# Fitting a minibinder to archaeal prefoldin subunit beta

How does a small protein grip a surface that is part helix and part strand? That is the problem on our target, prefoldin subunit beta from Archaea: greasy side chains need covering, while polar backbone groups need partners if they give up water.

Here is the target: MLPNSLLKQPVGAIRISEEASAEEIQSLARELQILRSQIQTISSQNSEYGITVEALSNQDPERPVYRSLGNILLEVDDRQSLESELKDAQDALKEHLSRLVEREESIRKRYEEMVESYERA

And here is our starting binder: GPEPFVVFLFDPDGRIFIMTYPVPPFPNPEEVRRARERAEAALAAADDLEEFPRELQRFWRELERLAQ

Every structure and every effect on binding that follows is computed, not measured. Mutations always belong to the binder, and each step is compared with the running best.

## 1. P2H/F5Y/V7H

We begin with binder Pro2 against target Asp88, Phe5 against target Tyr49, Leu86 and Ala89, and Val7 against target Glu48, Tyr49 and Thr52. The variant ranks far worse, with no reliable pose. Added polar bulk may suit this helical surface poorly.

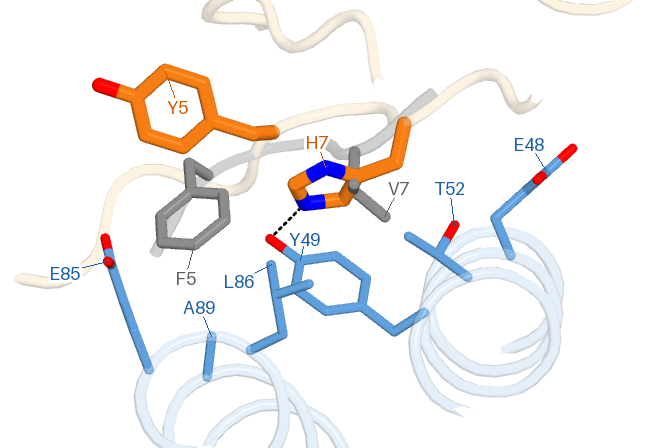
V7H and F5Y near target Tyr49, Thr52 and Leu86, with old side chains gray, new ones orange and target residues blue. Throughout, dashed lines are the polar contacts of just the one model drawn; some don't hold up in repeat predictions, and the text doesn't count them.

## 2. F5S

Now only Phe5 changes, giving up the ring its loop lays on the target's helices. This ranks better and becomes the running best. Serine keeps the backbone hydrogen bond to target Tyr49, and binder Ile18 gains target Leu86. Perhaps removing the ring lets the binder settle differently.

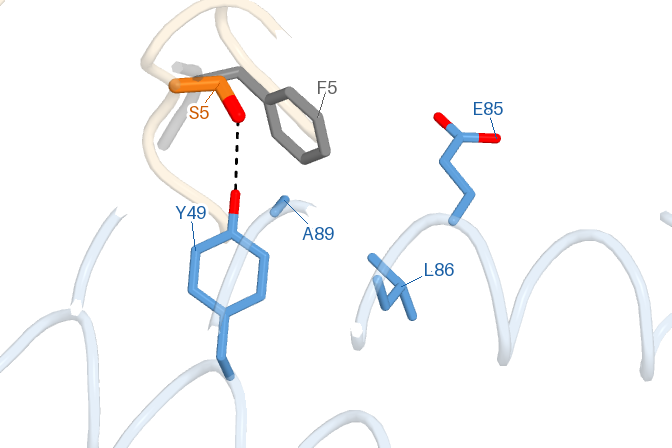
F5S beside target Tyr49, Leu86 and Ala89.

## 3. I16V/M19Q/R36A

In the binder's second strand, Ile16 touches target Ala55, Gln59 and Val65, and Met19 touches target Ser68. First-helix Arg36 forms a salt bridge with target Glu48. Predicted binding is far worse, without a dependable pose. Losing the charge pair is one possible cause.

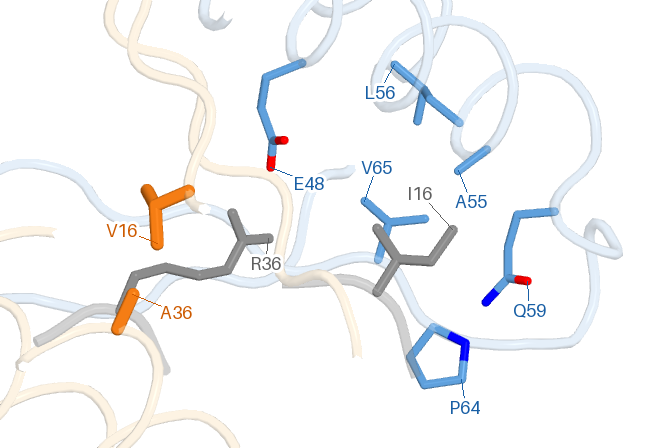
I16V and R36A, overlaid on the earlier pose, near target Glu48 and Val65.

## 4. V6F/I16K/W60M

Here Ile16 changes alongside Val6, which meets target Gln45, and Trp60, which meets target Gly70. The combination ranks far worse and cannot be placed reliably. Burying lysine's charge beside target Val65 could be costly.

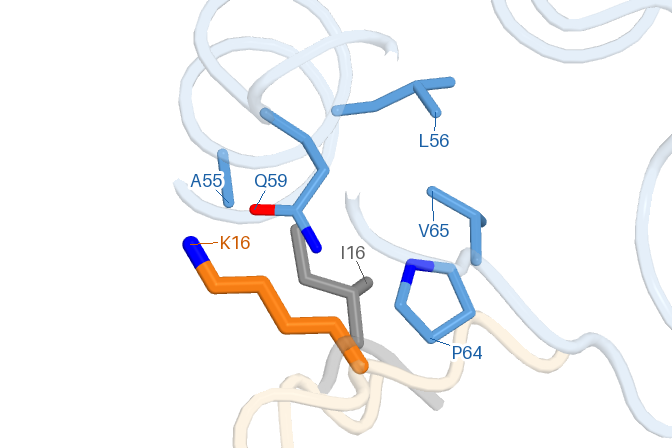
I16K, overlaid on the earlier pose, near target Ala55 and Val65.

## 5. P2A/F8E/I16V

Binder Pro2 only grazes target Ala92, and Phe8 grazes target Glu48, whereas Ile16 is well packed. We get a far worse ranking and an uncertain pose. The new glutamate might repel Glu48 or unsettle the binder's fold.

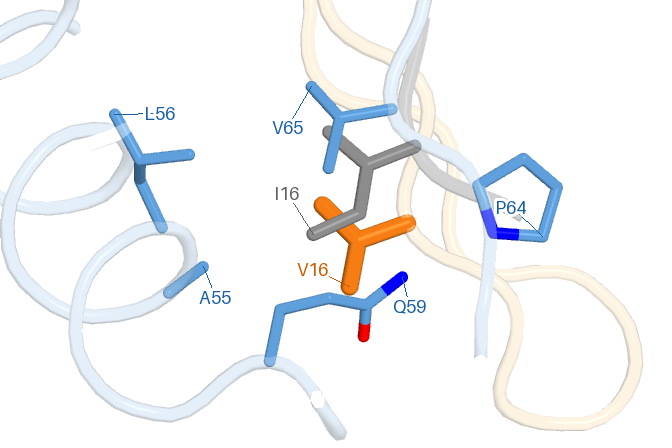
I16V beside target Ala55, Gln59 and Val65.

## 6. L9N/I16A/P29Y

First-strand Leu9 covers target Ile51, Thr52 and Ala55, sharing the last with Ile16, while Pro29 skims target Ser37 and Thr41. This variant is predicted to bind far worse. No convincing complex emerges, plausibly because two hydrophobic contacts are stripped back together.

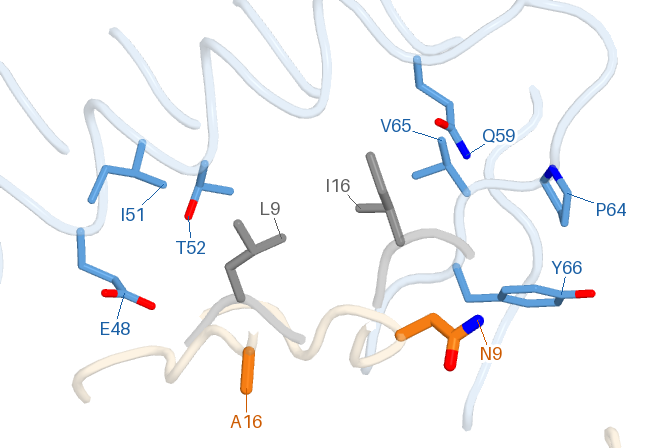
L9N and I16A, overlaid on the earlier pose, near target Ile51, Thr52 and Val65.

## 7. W60H

Trp60 reaches from the binder's second helix to target Gly70, in a loop. Histidine ranks far worse, leaving no trustworthy pose. Its smaller ring may neither cover the loop nor reach its backbone.

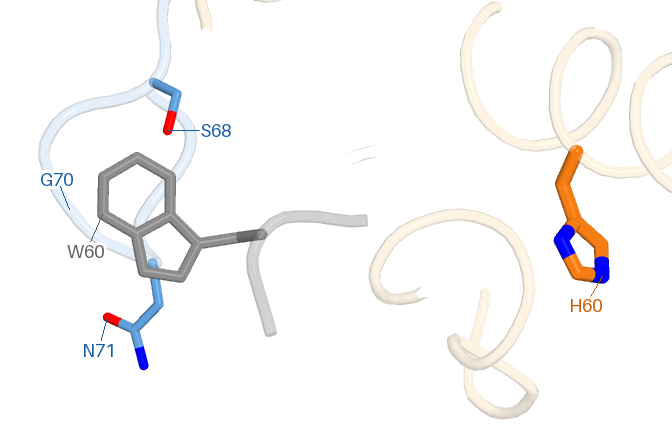
W60H, overlaid on the earlier pose, near target Ser68, Gly70 and Asn71.

## 8. V7T/G14Q/P53V

Val7 lies against target Glu48 and Tyr49, Gly14's backbone bonds to target Gln59, and Pro53 rests on target Leu73. Together the mutations rank far worse. Thr7 keeps only Tyr49, Gln14 bonds to target Arg63 instead, and Val53 hardly reaches Leu73. Lost packing seems to outweigh the new contacts.

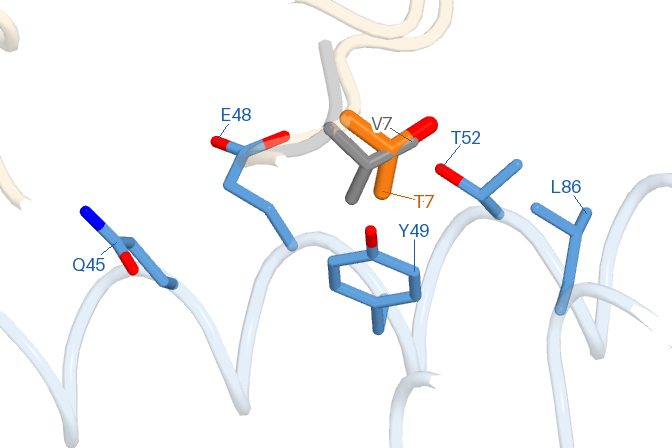
V7T among target Glu48, Tyr49 and Thr52.

## 9. P2V/R15M/I16R

Loop residue Arg15 leans on target Pro64, next to Ile16 on target Val65; Pro2 is peripheral. The result ranks far worse, with no settled pose. Arginine may be too long and charged for isoleucine's niche.

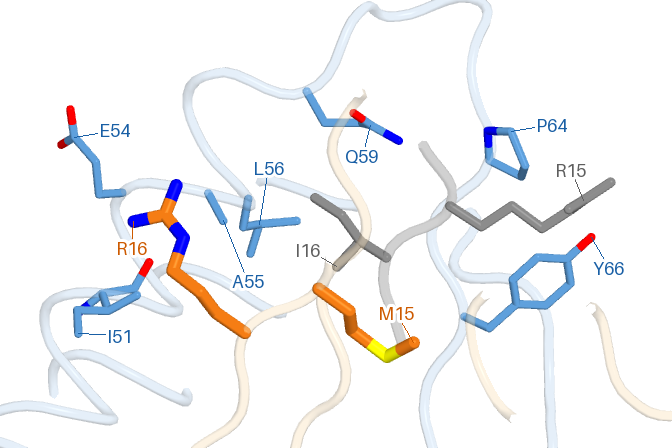
I16R and R15M, overlaid on the earlier pose, near target Ala55, Gln59 and Pro64.

## 10. F8Y/R15K/L56S

The binder's Leu56 contacts target Leu73, Arg15 contacts target Pro64, and Phe8 brushes target Glu48. Modelled binding is far worse, and the pose is unresolved. Serine is the least conservative change, so lost hydrophobic packing is a reasonable suspect.

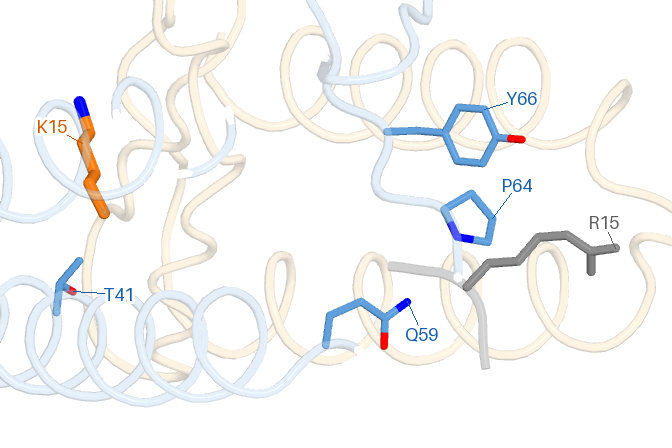
R15K, overlaid on the earlier pose, near target Pro64 and Tyr66.

## 11. V6D/G14A/L56Y

Binder Val6, Gly14 and Leu56 meet target Gln45, Gln59 and Leu73, respectively. Replacing them ranks far worse and yields no credible pose. Aspartate generally suits strands poorly, though we cannot separate the effects.

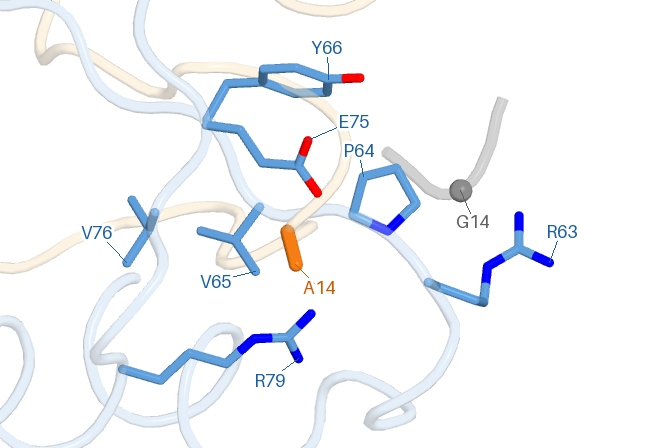
G14A, overlaid on the earlier pose, near target Arg63 and Pro64.

## 12. S5I/G14I/I18W

Second-strand Ile18 nestles among target Thr52, Leu56 and Leu86, while binder Ser5 and Gly14 make backbone hydrogen bonds. The ranking is far worse, with no firm placement. Tryptophan may overfill that space, and isoleucines may strain the loops.

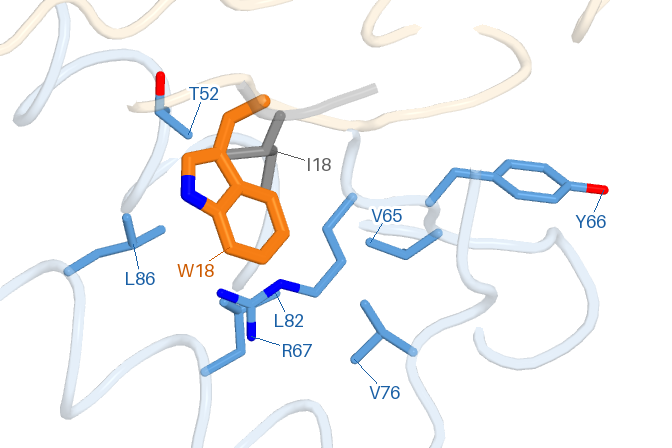
I18W among target Thr52, Leu82 and Leu86.

## 13. W60R

We return to Trp60 and its contact with target Gly70. Arginine ranks worse. It merely brushes target Leu74, suggesting that in this setting the flexible chain finds nothing to replace the ring's packing.

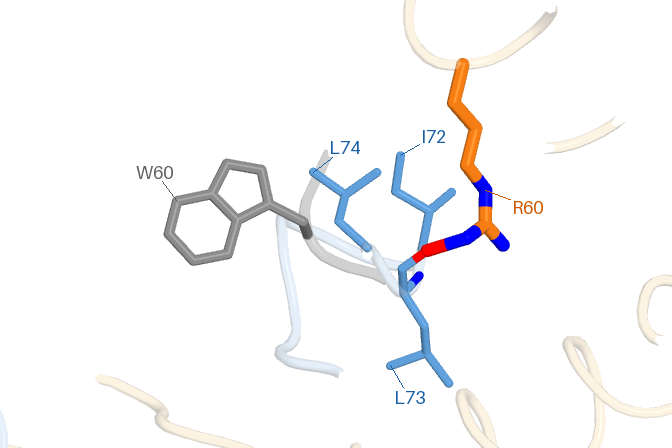
W60R near target Leu73 and Leu74, with the old binder overlaid on the new pose.

## 14. S5Y/D13W/I16W

Aromatics replace Ser5, bonded to target Tyr49; Asp13, just reaching target Arg63; and Ile16, against target Val65. This is predicted to bind far worse, and its pose is unreliable. Crowding at binder position 16 could disrupt strand pairing.

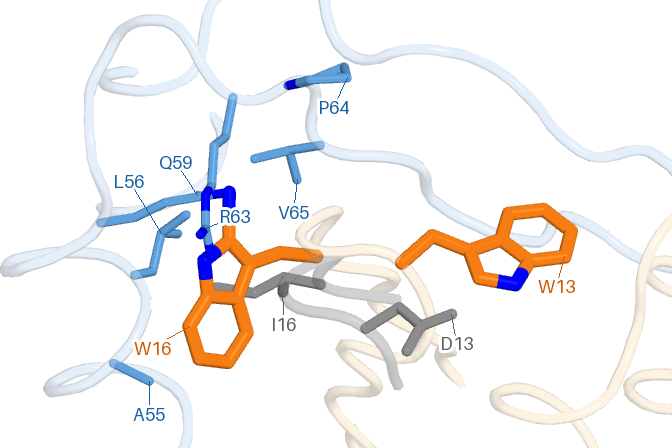
I16W and D13W near target Gln59, Arg63 and Val65.

## 15. P25A/P53R/W60R

Loop residue Pro25 has no lasting target contact, while Pro53 and Trp60 sit on target Leu73 and Gly70. The trio ranks better, and we carry it forward. Arg53 retains Leu73 and hydrogen-bonds to the backbone of target Asn71. Arg60 bonds to the backbone of target Ser68 and Gly70, and Ala25 skims target Thr41 and Ile42.

Arginine's donors suit exposed carbonyls. But remember that W60R alone ranks worse, so its companions matter; perhaps replacing the helical proline helps position it.

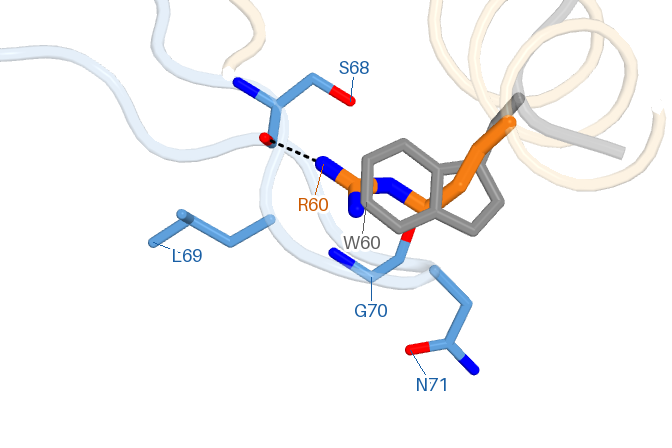
W60R beside target Ser68, Gly70 and Asn71.

## 16. P4L/I16V/R36K

Loop residue Pro4 touches target Leu93 and His96, Ile16 touches target Ala55, Gln59 and Val65, and Arg36 pairs with target Glu48. Predicted binding is better, making this the running best. Leu4 adds target Ala92, Val16 loses Ala55 but preserves strand pairing, and Lys36 keeps the salt bridge.

Leucine's wider coverage may supply the gain. Notice also that valine is tolerated here, which points toward its companions in steps 3 and 5.

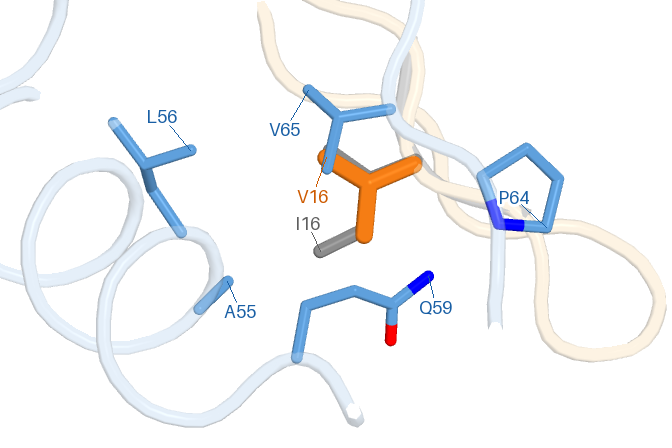
I16V beside target Ala55, Gln59 and Val65.

## 17. L4W/R15M/I18L

Leu4 covers target Ala92, Leu93 and His96; Arg15 meets target Pro64; and Ile18 meets target Thr52, Leu56 and Leu86. The variant ranks far worse. Trp4 trades Ala92 for target Ile42, Met15 loosens from Pro64, and Leu18 exchanges both leucines for target Leu82. Shape apparently matters as well as greasiness.

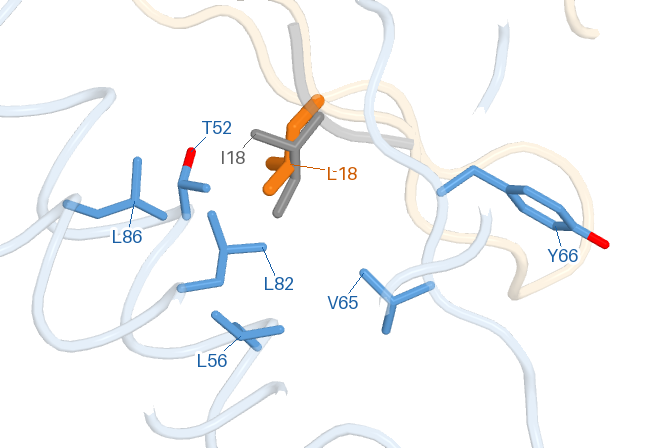
I18L among target Thr52, Leu56, Leu82 and Leu86.

## 18. R60Q

Arg60 bonds to the backbone of target Ser68 and lies against target Gly70. Glutamine is predicted to bind worse. It hydrogen-bonds to both residues, but binder Arg53 loses target Asn71 and Ile72. Although binder Gln57 gains a bond to Asn71, the rearranged network seems less favorable.

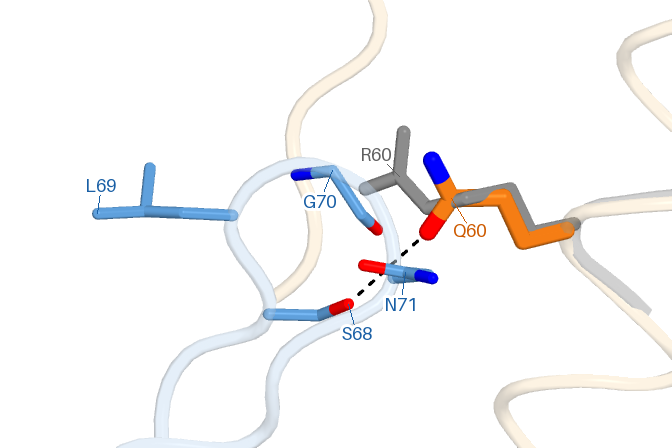
R60Q beside target Ser68, Gly70 and Asn71.

## 19. F17M/A25L/R60M

Second-strand Phe17 spans target Tyr66 and Leu73, Ala25 grazes a target helix, and Arg60 bonds to target Ser68. This set ranks far worse. Met17 meets target Ala55 instead, Leu25 finds no steady partner, and binder positions 53 and 60 lose their hydrogen bonds. Methionine offers neither a ring nor a side-chain donor, which probably contributes.

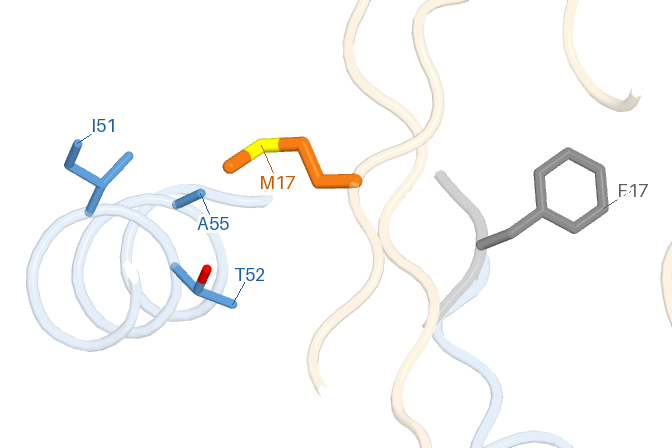
F17M near target Ile51, Thr52 and Ala55, with the old binder overlaid on the new pose.

## What this target wants

The overall best comes from step 16. It carries P4L/F5S/I16V/P25A/R36K/P53R/W60R and ranks far better than the start, with a confidently predicted interface.

Here is its sequence: GPELSVVFLFDPDGRVFIMTYPVPAFPNPEEVRRAKERAEAALAAADDLEEFRRELQRFRRELERLAQ

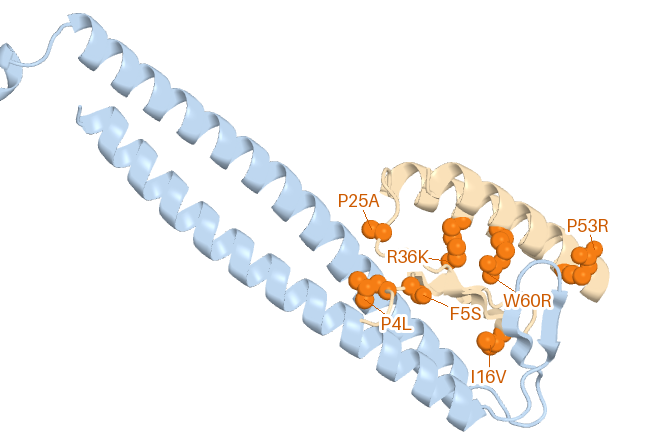
The final complex, with the target pale blue, the binder pale orange and side chains differing from the start as orange spheres.

The predictions favor a binder strand whose backbone pairs with target Pro64, Tyr66 and Ser68. That strand carries valine or isoleucine at 16, phenylalanine at 17 and isoleucine at 18. Against the target's helices, they favor aliphatic side chains at binder positions 4, 6, 7 and 9, a small serine at 5, and a positive charge at 36 facing target Glu48. Around the target's loop, they favor arginines together at binder positions 53 and 60, with binder Leu56 covering target Leu73.

They disfavor charge or large rings at binder position 16, reshaping 18, polar replacements for the aliphatic contacts, and histidine or glutamine at 60. Most of those warnings come from grouped mutations, so we should hold them more loosely than the single changes at positions 5 and 60.